Researcher: The binder covers a glycine-rich loop and the neighbouring helices of NrdI from Brucella melitensis.

The target sequence is: MSLIVYFSSRSGNTHRFVERLGVRSSRIPLEASGALQVREPFVLVTPTYGGGSTKGAVPNPVIRFLNDADNRALIRGVIAAGNSNFGEAFCIAGNIISAKCGVPYLYRFELLGTAEDVGNVRNGMEQFWTRQTQA

The starting minibinder, 89 residues long, is: GPEEVARKKAQAKRDFEEILKKIIEILGKDDPITKKFKKASEEALIYMTPVILAYFVAVFRKAVKAKSREMIKNATDNMALIADFLRTP

This is the structural model for those sequences.
């Protein structure tokens, strides 16, 4: 079982999804002063924010985390949360991070995620990490 | 394929040119936000994939429809940030 790294705003939606996964995880802090250093391969779970607001498509803490080359060397995939009401903007953070880091965009889900989303991600991660560790 | 990507980027370029005209009408050509948009959209066209470009085109269309300086500024800052993020290895 590998590591989930995630960001979650004060609303806690992504945090609750990751807790429901029941896997080992590390949370990216809201403030830069609490920078997270990762020492093992991980999959990133991040929300997406809508356009036009003060919050960008990729949360600033996630950008800061991935701008650290040591952290960026260890990302193996990205999962994104979004709001389907944004249409084509749905989960665009996954597209951006996949393009930046050269990693697969593994899954996307709406808001808190359903029980089906939790099951799909849990099962998919088991298969994904099996392929990674067999190399 | 590469021809489809080129076509979609050409469309995004036209969309950004149209948006720039609207930003100039709202803010003026000498506004720092207008100047930053011009630079950021040029960088976006270089570094962003078509799906990401379409996302920002949609964001800016909403901002200019609202004629909101704050929405235009936030979208511009975010586009520049993402372009910079994608530019560095």
């Amino acid at each position: 079982m590998s590591l989930i790294v995630y960001f979650s705003s004060r609303s806690g939606n992504t945090h609750r999804f990751v807790e429901r996964l029941g896997v080992r995880s590390s949370r990216i802090p809201l403030e830069a002063s609490g920078a997270l250093q990762v020492r093992e391969p991980f999959v990133l779970v991040t929300p997406t924010y809508g356009g036009g607001s003060t919050k960008g498509a990729v949360p600033n803490p996630v950008i800061r985390f991935l701008n650290d080359a040591d952290n960026r060397a260890l990302i193996r995939g990205v999962i994104a949360a979004g709001n389907s009401n944004f249409g084509e903007a749905f989960c665009i953070a996954g597209n951006i991070i996949s393009a930046k880091c050269g990693v697969p965009y593994l899954y996307r889900f709406e808001l808190l995620g359903t029980a089906e989303d939790v099951g799909n991600v849990r099962n998919g991660m088991e298969q994904f990490w099996t392929r990674q560790t067999q190399a | 394929g590469p021809e489809e990507v080129a076509r979609k980027k050409a469309q995004a370029k036209r969309d950004f040119e149209e948006i720039l005209k609207k930003i100039i009408e709202i803010l003026g050509k000498d506004d720092p936000i207008t100047k930053k948009f011009k630079k950021a959209s040029e960088e976006a066209l270089i570094y962003m994939t078509p799906v990401i470009l379409a996302y920002f085109v949609a964001v800016f269309r909403k901002a200019v429809k609202a004629k909101s300086r704050e929405m235009i500024k936030n979208a511009t800052d975010n586009m520049a940030l993402i372009a910079d993020f994608l530019r560095t290895p």

Modeller: It meets that surface with its third and fourth helices and its tail. All structures and binding effects here are computed, not measured.

Researcher: Binder Ile82, in helix 4, rests against target Val58 and Ile96. Would phenylalanine in its place make the binder better?

Modeller: Probably not; it looks far worse than the start, our reference until something beats it. No reliable binding pose emerges, perhaps because the ring is too bulky.

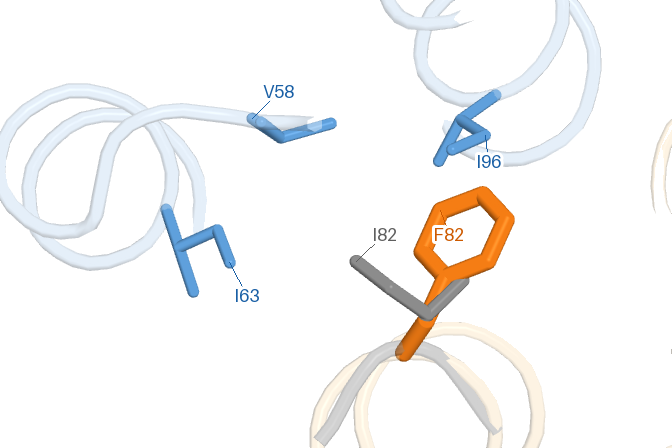
Phenylalanine (new, orange) in place of Ile82 (old, gray), overlaid on the reference pose, with target Val58, Ile63 and Ile96 (blue). The close-ups each come from a single predicted structure, whose polar contacts are dashed; the discussion ignores those that don't recur across predictions.

Researcher: Lys8, in binder helix 1, makes no lasting target contact. With glutamate in its place, would binding get stronger?

Modeller: No, predicted binding stays about the same. Glutamate finds no partner either, so the charge reversal is probably too remote to matter.

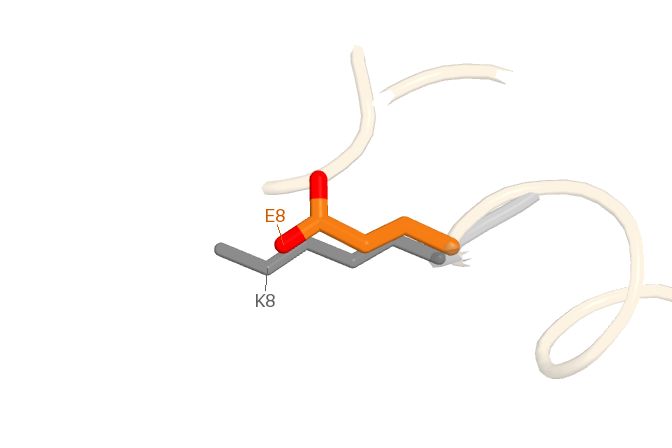
Glutamate in place of Lys8, with no target residue nearby.

Researcher: Binder Leu81 touches target Ile63. How does alanine in its place affect complex formation?

Modeller: It is predicted to be largely unaffected. That contact goes, but binder Asn78 gains a hydrogen bond to the target's Ala57 backbone, which may compensate.

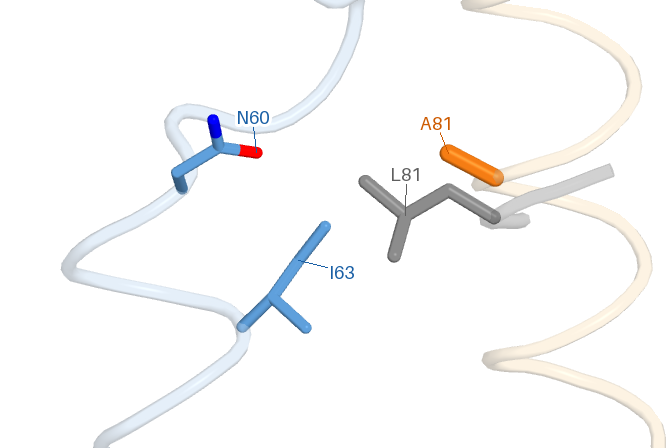
Alanine in place of Leu81, with target Asn60 and Ile63.

Researcher: Should I prioritize glutamine in place of Asn78, which lies against target Gly56?

Modeller: No particular reason; expected binding is similar. The longer amide still meets Gly56 and seems to add nothing. Binder Val59 and Asn74 lose target Gly51 and Thr54, respectively.

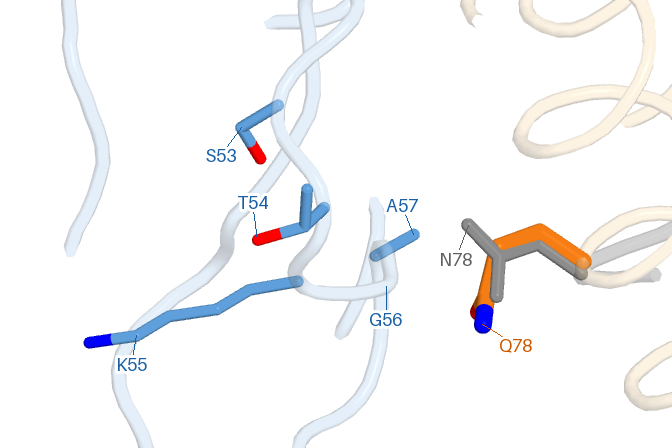
Glutamine in place of Asn78, with target Ser53 through Ala57.

Researcher: Take lysine in place of Ala54, phenylalanine in place of Met79 and glutamate in place of Asp84. Ala54 grazes target Glu88; the others lack stable contacts. Better or worse?

Modeller: Neither, it should be similar. Lysine reaches the oppositely charged Glu88, the other two remain unengaged, and binder Asn74 loses target Ser53.

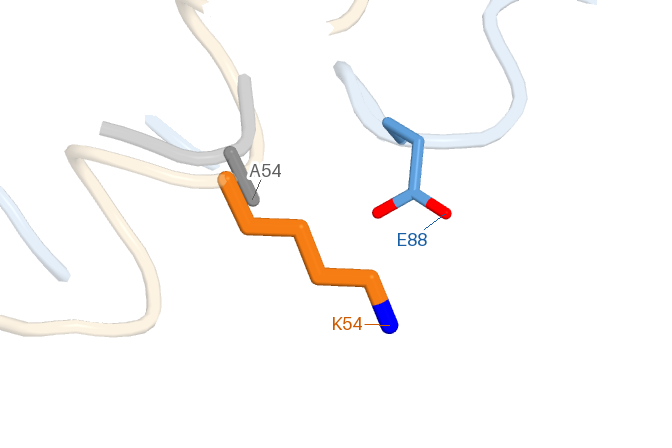
Lysine in place of Ala54, with target Glu88.

Researcher: Binder Leu86, in helix 4, sits against target Ala99 and Lys100. Would isoleucine in its place help?

Modeller: Probably not; it looks worse. Isoleucine trades Lys100 for target Ile96, while binder Asn74, Ile82 and Pro89 each lose a contact. Branching nearer the backbone may shift how the helix sits.

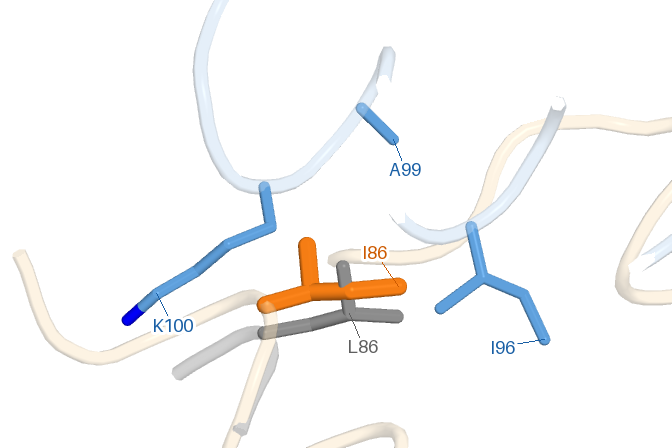
Isoleucine in place of Leu86, with target Ile96, Ala99 and Lys100.

Researcher: If the binder carried tryptophan in place of Ile82, which contacts target Val58 and Ile96, would binding strengthen?

Modeller: No, it is predicted to weaken greatly, leaving no dependable pose. As with phenylalanine, the space seems too tight for a ring.

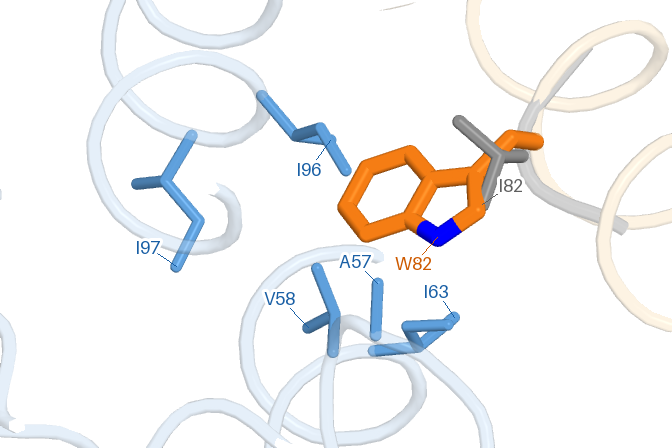
Tryptophan in place of Ile82, overlaid on the reference pose, near target Val58, Ile63 and Ile96.

Researcher: Binder Phe85 nestles among target Ile63, Leu66, Asn67, Ile96 and Lys100, its backbone hydrogen-bonding to Lys100. Predict the outcome of tryptophan in its place.

Modeller: Complex formation is predicted to be favoured, and this becomes the reference. Tryptophan keeps those neighbours and the backbone bond, and now hydrogen-bonds to Asn67. A hydrophobic ring with a polar NH plausibly suits this polar-edged pocket, outweighing contacts lost by binder Val59, Leu81 and Ile82.

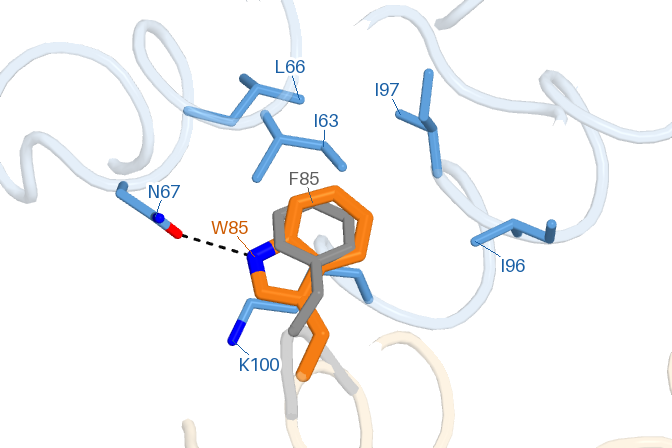
Tryptophan in place of Phe85, with target Ile63, Leu66, Asn67, Ile96 and Lys100.

Researcher: Should I prioritize tyrosine in place of Glu70, leucine in place of Ile82 and proline in place of Leu86? On the target, Glu70 brushes Thr54, Ile82 meets Ile96, and Leu86 meets Ala99 and Lys100.

Modeller: No, predicted binding falls sharply, and the binder finds no convincing placement. Proline may disrupt helix 4, though this round cannot separate the substitutions.

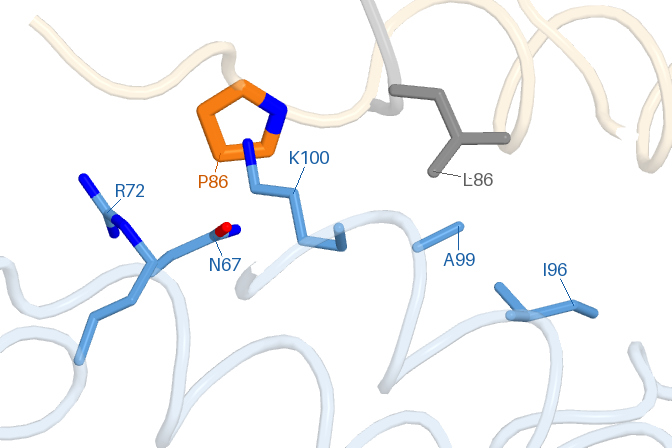
Proline in place of Leu86, overlaid on the reference pose, near target Ile96, Ala99 and Lys100.

Researcher: Val51, in binder helix 3, leans on target Asn95. Is binding better or worse with serine in its place?

Modeller: Worse, the prediction suggests. Serine only skims target Ile92 and Asn95, probably being too small and polar to cover that patch.

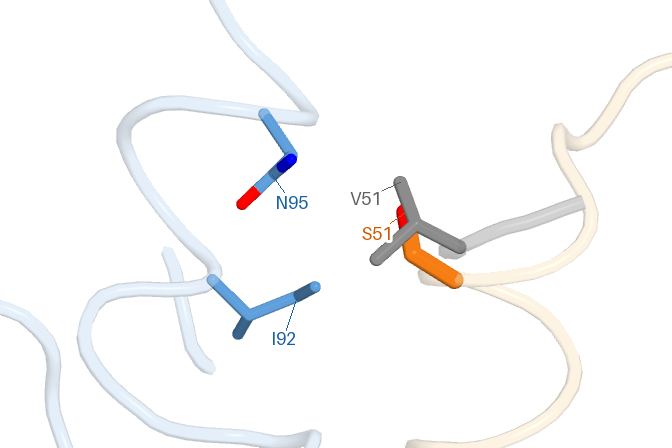
Serine in place of Val51, with target Ile92 and Asn95.

Researcher: Would arginine in place of Ala58, alanine in place of Trp85 and glutamine in place of Thr88 improve the binder? Ala58 touches target Glu88, Trp85 fills the pocket, and Thr88 hydrogen-bonds to target Lys100.

Modeller: Probably not; it looks far worse, with no trustworthy pose. Emptying the pocket is a plausible cause, but either other substitution could contribute.

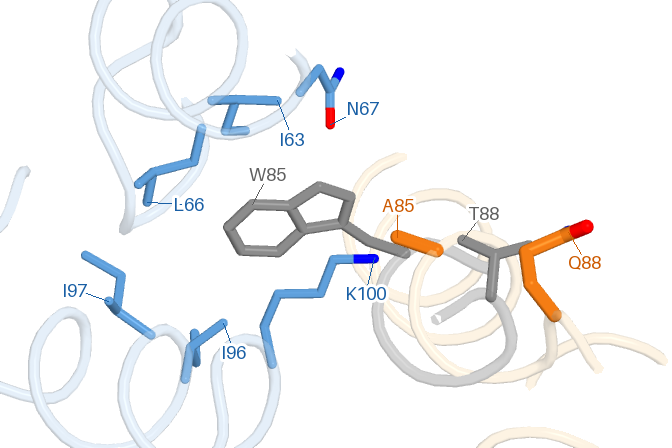
Alanine in place of Trp85 and glutamine in place of Thr88, overlaid on the reference pose, near target Ile63, Asn67 and Lys100.

Researcher: With phenylalanine in place of Leu86, which adjoins target Ala99 and Lys100, would binding get stronger?

Modeller: No, modelled binding weakens greatly. The ring adds target Ile96 and binder Val59 regains target Gly51, but binder Thr88 loses its side-chain bond to Lys100. The extra bulk may displace the tail.

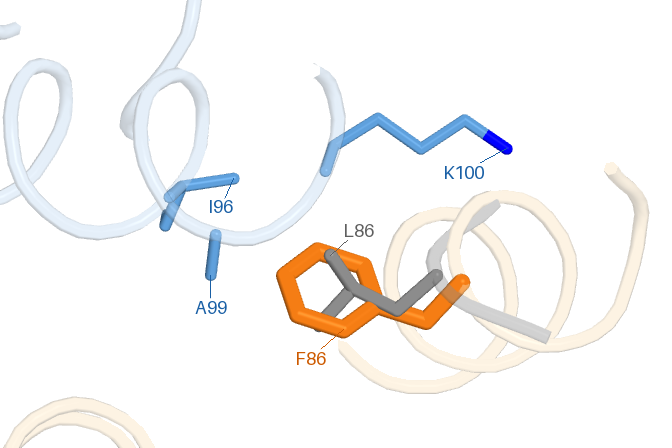
Phenylalanine in place of Leu86, with target Ile96, Ala99 and Lys100.

Researcher: Binder Val51 touches target Asn95, binder Asn74 touches target Thr54, and Trp85 bonds to target Asn67 in the pocket. Predict the outcome of proline in place of Val51, aspartate in place of Asn74 and phenylalanine in place of Trp85.

Modeller: Complex formation is predicted to be strongly disfavoured. Proline hardly reaches target Ile92 and Asn95, aspartate moves to target Ser53, and phenylalanine forfeits the Asn67 bond, although binder Leu81 regains target Ile63. Looser helix 3 packing may contribute, but no cause is isolated.

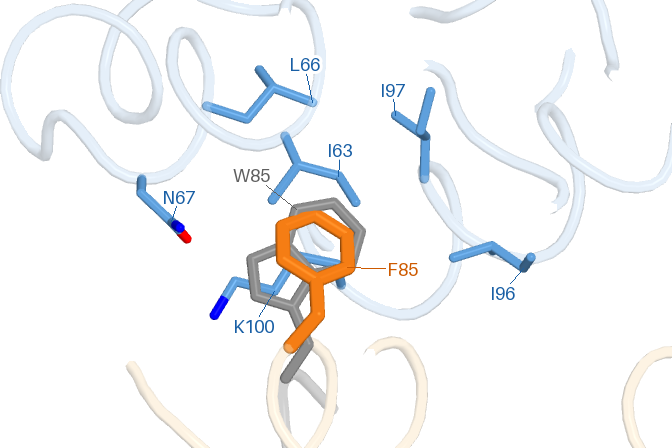
Phenylalanine in place of Trp85, with target Ile63, Asn67 and Ile96.

Researcher: Should I prioritize glutamate in place of Lys8, aspartate in place of Asn78 and phenylalanine in place of Trp85? Lys8 has no partner, Asn78 now just grazes target Ser53 through Gly56, and Trp85 occupies the pocket.

Modeller: Yes, predicted binding rises greatly, and all three carry into the new reference. Glu8 remains unengaged, and Phe85 fills the pocket without the Asn67 bond. Asp78 lies on target Gly56 and hydrogen-bonds to the Ala57 backbone. Binder Tyr55 and Asn74 gain bonds to the target backbone at Gly51 and Gly52, respectively, and binder Val59 regains Gly51.

A carboxylate is a good acceptor for backbone NH groups, so Asp78 may help seat this loop. It is never tested alone, however, and Asn78 reaches Ala57 in the alanine variant at Leu81 without a net gain.

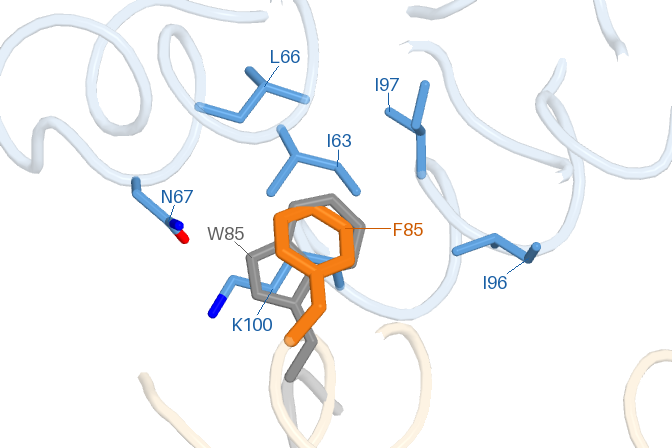
Phenylalanine in place of Trp85, with target Leu66, Asn67 and Lys100.

Researcher: Consider alanine in place of Val51, asparagine in place of Phe85 and valine in place of Leu86. The originals cover the target's Asn95, its pocket, and its Ala99 and Lys100, respectively. Better or worse?

Modeller: Far worse, apparently; no credible complex is predicted. Shrinking all three probably removes too much hydrophobic surface.

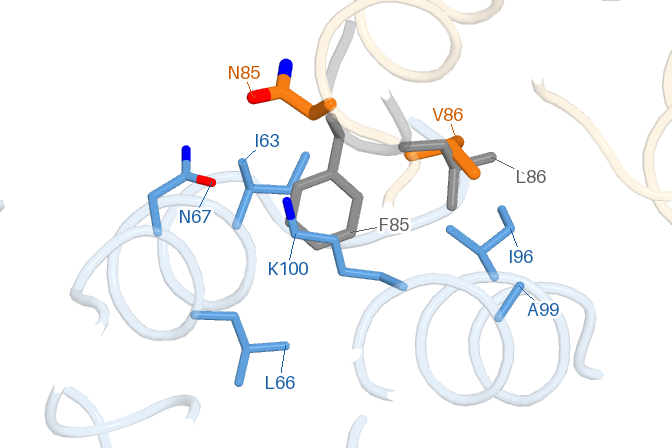
Asparagine in place of Phe85 and valine in place of Leu86, overlaid on the reference pose, near target Ile63, Ile96 and Ala99.

Researcher: Thr88, in the binder's tail, hydrogen-bonds to target Lys100 through both backbone and side chain. Would asparagine in its place be better?

Modeller: Probably not; it looks worse. Only the backbone bond survives, suggesting that threonine's hydroxyl is better positioned for the lysine than the amide is.

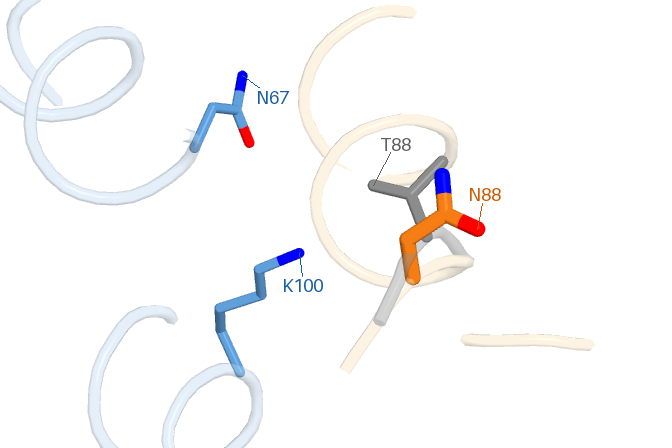
Asparagine in place of Thr88, with target Asn67 and Lys100.

Researcher: Would binding strengthen with serine in place of Met71, valine in place of Asp78 and glutamine in place of Phe85? Met71 brushes target Gly52, Asp78 holds target Gly56 and Ala57, and Phe85 fills the pocket.

Modeller: No, it is expected to weaken severely, and the pose becomes uncertain. Valine's side chain cannot hydrogen-bond and glutamine is polar, so loop and pocket may both lose their anchors.

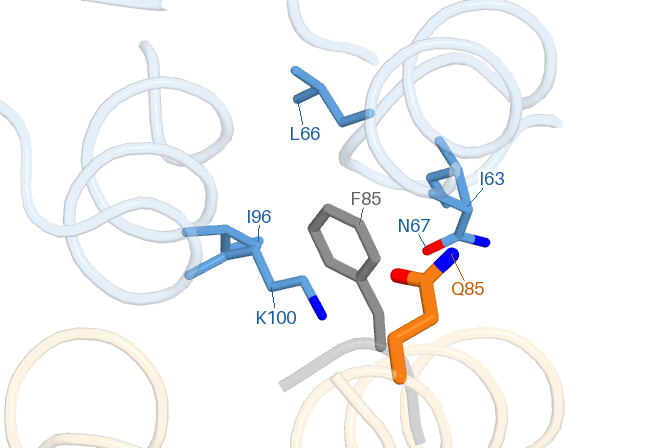
Glutamine in place of Phe85, overlaid on the reference pose, near target Ile63, Leu66 and Ile96.

Researcher: Predict the outcome of leucine in place of Val59, tyrosine in place of Leu81 and tyrosine in place of Leu86. On the target, the first touches Gly51, the second Ile63, and the third Ala99 and Lys100.

Modeller: Complex formation is predicted to be strongly disfavoured, with no well-defined arrangement. All three side chains grow, so crowding is plausible, echoing phenylalanine in place of Leu86.

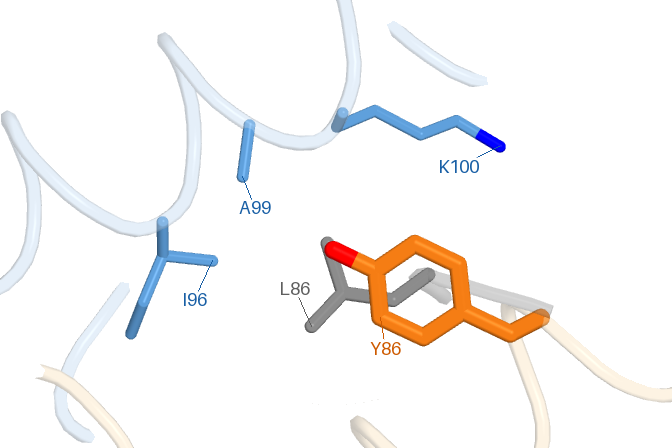
Tyrosine in place of Leu86, overlaid on the reference pose, near target Ile96, Ala99 and Lys100.

Researcher: Which design is best overall?

Modeller: The one with glutamate in place of Lys8 and aspartate in place of Asn78, with the original Phe85 restored. It has a confidently modelled interface and is predicted to bind far better than the start.

Its sequence is: GPEEVAREKAQAKRDFEEILKKIIEILGKDDPITKKFKKASEEALIYMTPVILAYFVAVFRKAVKAKSREMIKNATDDMALIADFLRTP

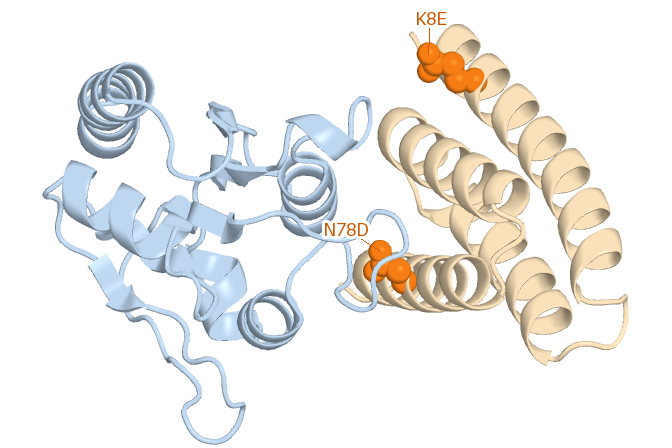
The final complex, with the target pale blue, the binder pale orange and side chains that differ from the start as orange spheres.

Researcher: What does this target want from a binder?

Modeller: Against the target's helices, the predictions favour closely fitted hydrophobic side chains on the binder: Val51, Ile82, Leu86 and an aromatic ring at 85. Tryptophan beats phenylalanine there as a single substitution, but is untested alongside Asp78.

Around that core, they favour hydrogen bonds from binder Tyr55, Asn74 and Asp78 to the glycine-rich loop's backbone, and from binder Thr88 to target Lys100. Binder positions 8, 54, 79 and 84 appear tolerant, and 81 accepts alanine.

They argue against rings at 82 or 86, isoleucine at 86, serine at 51 and asparagine at 88. Prolines in the contacting helices and small or polar residues at 85 also look unfavourable, though that evidence comes only from combined substitutions.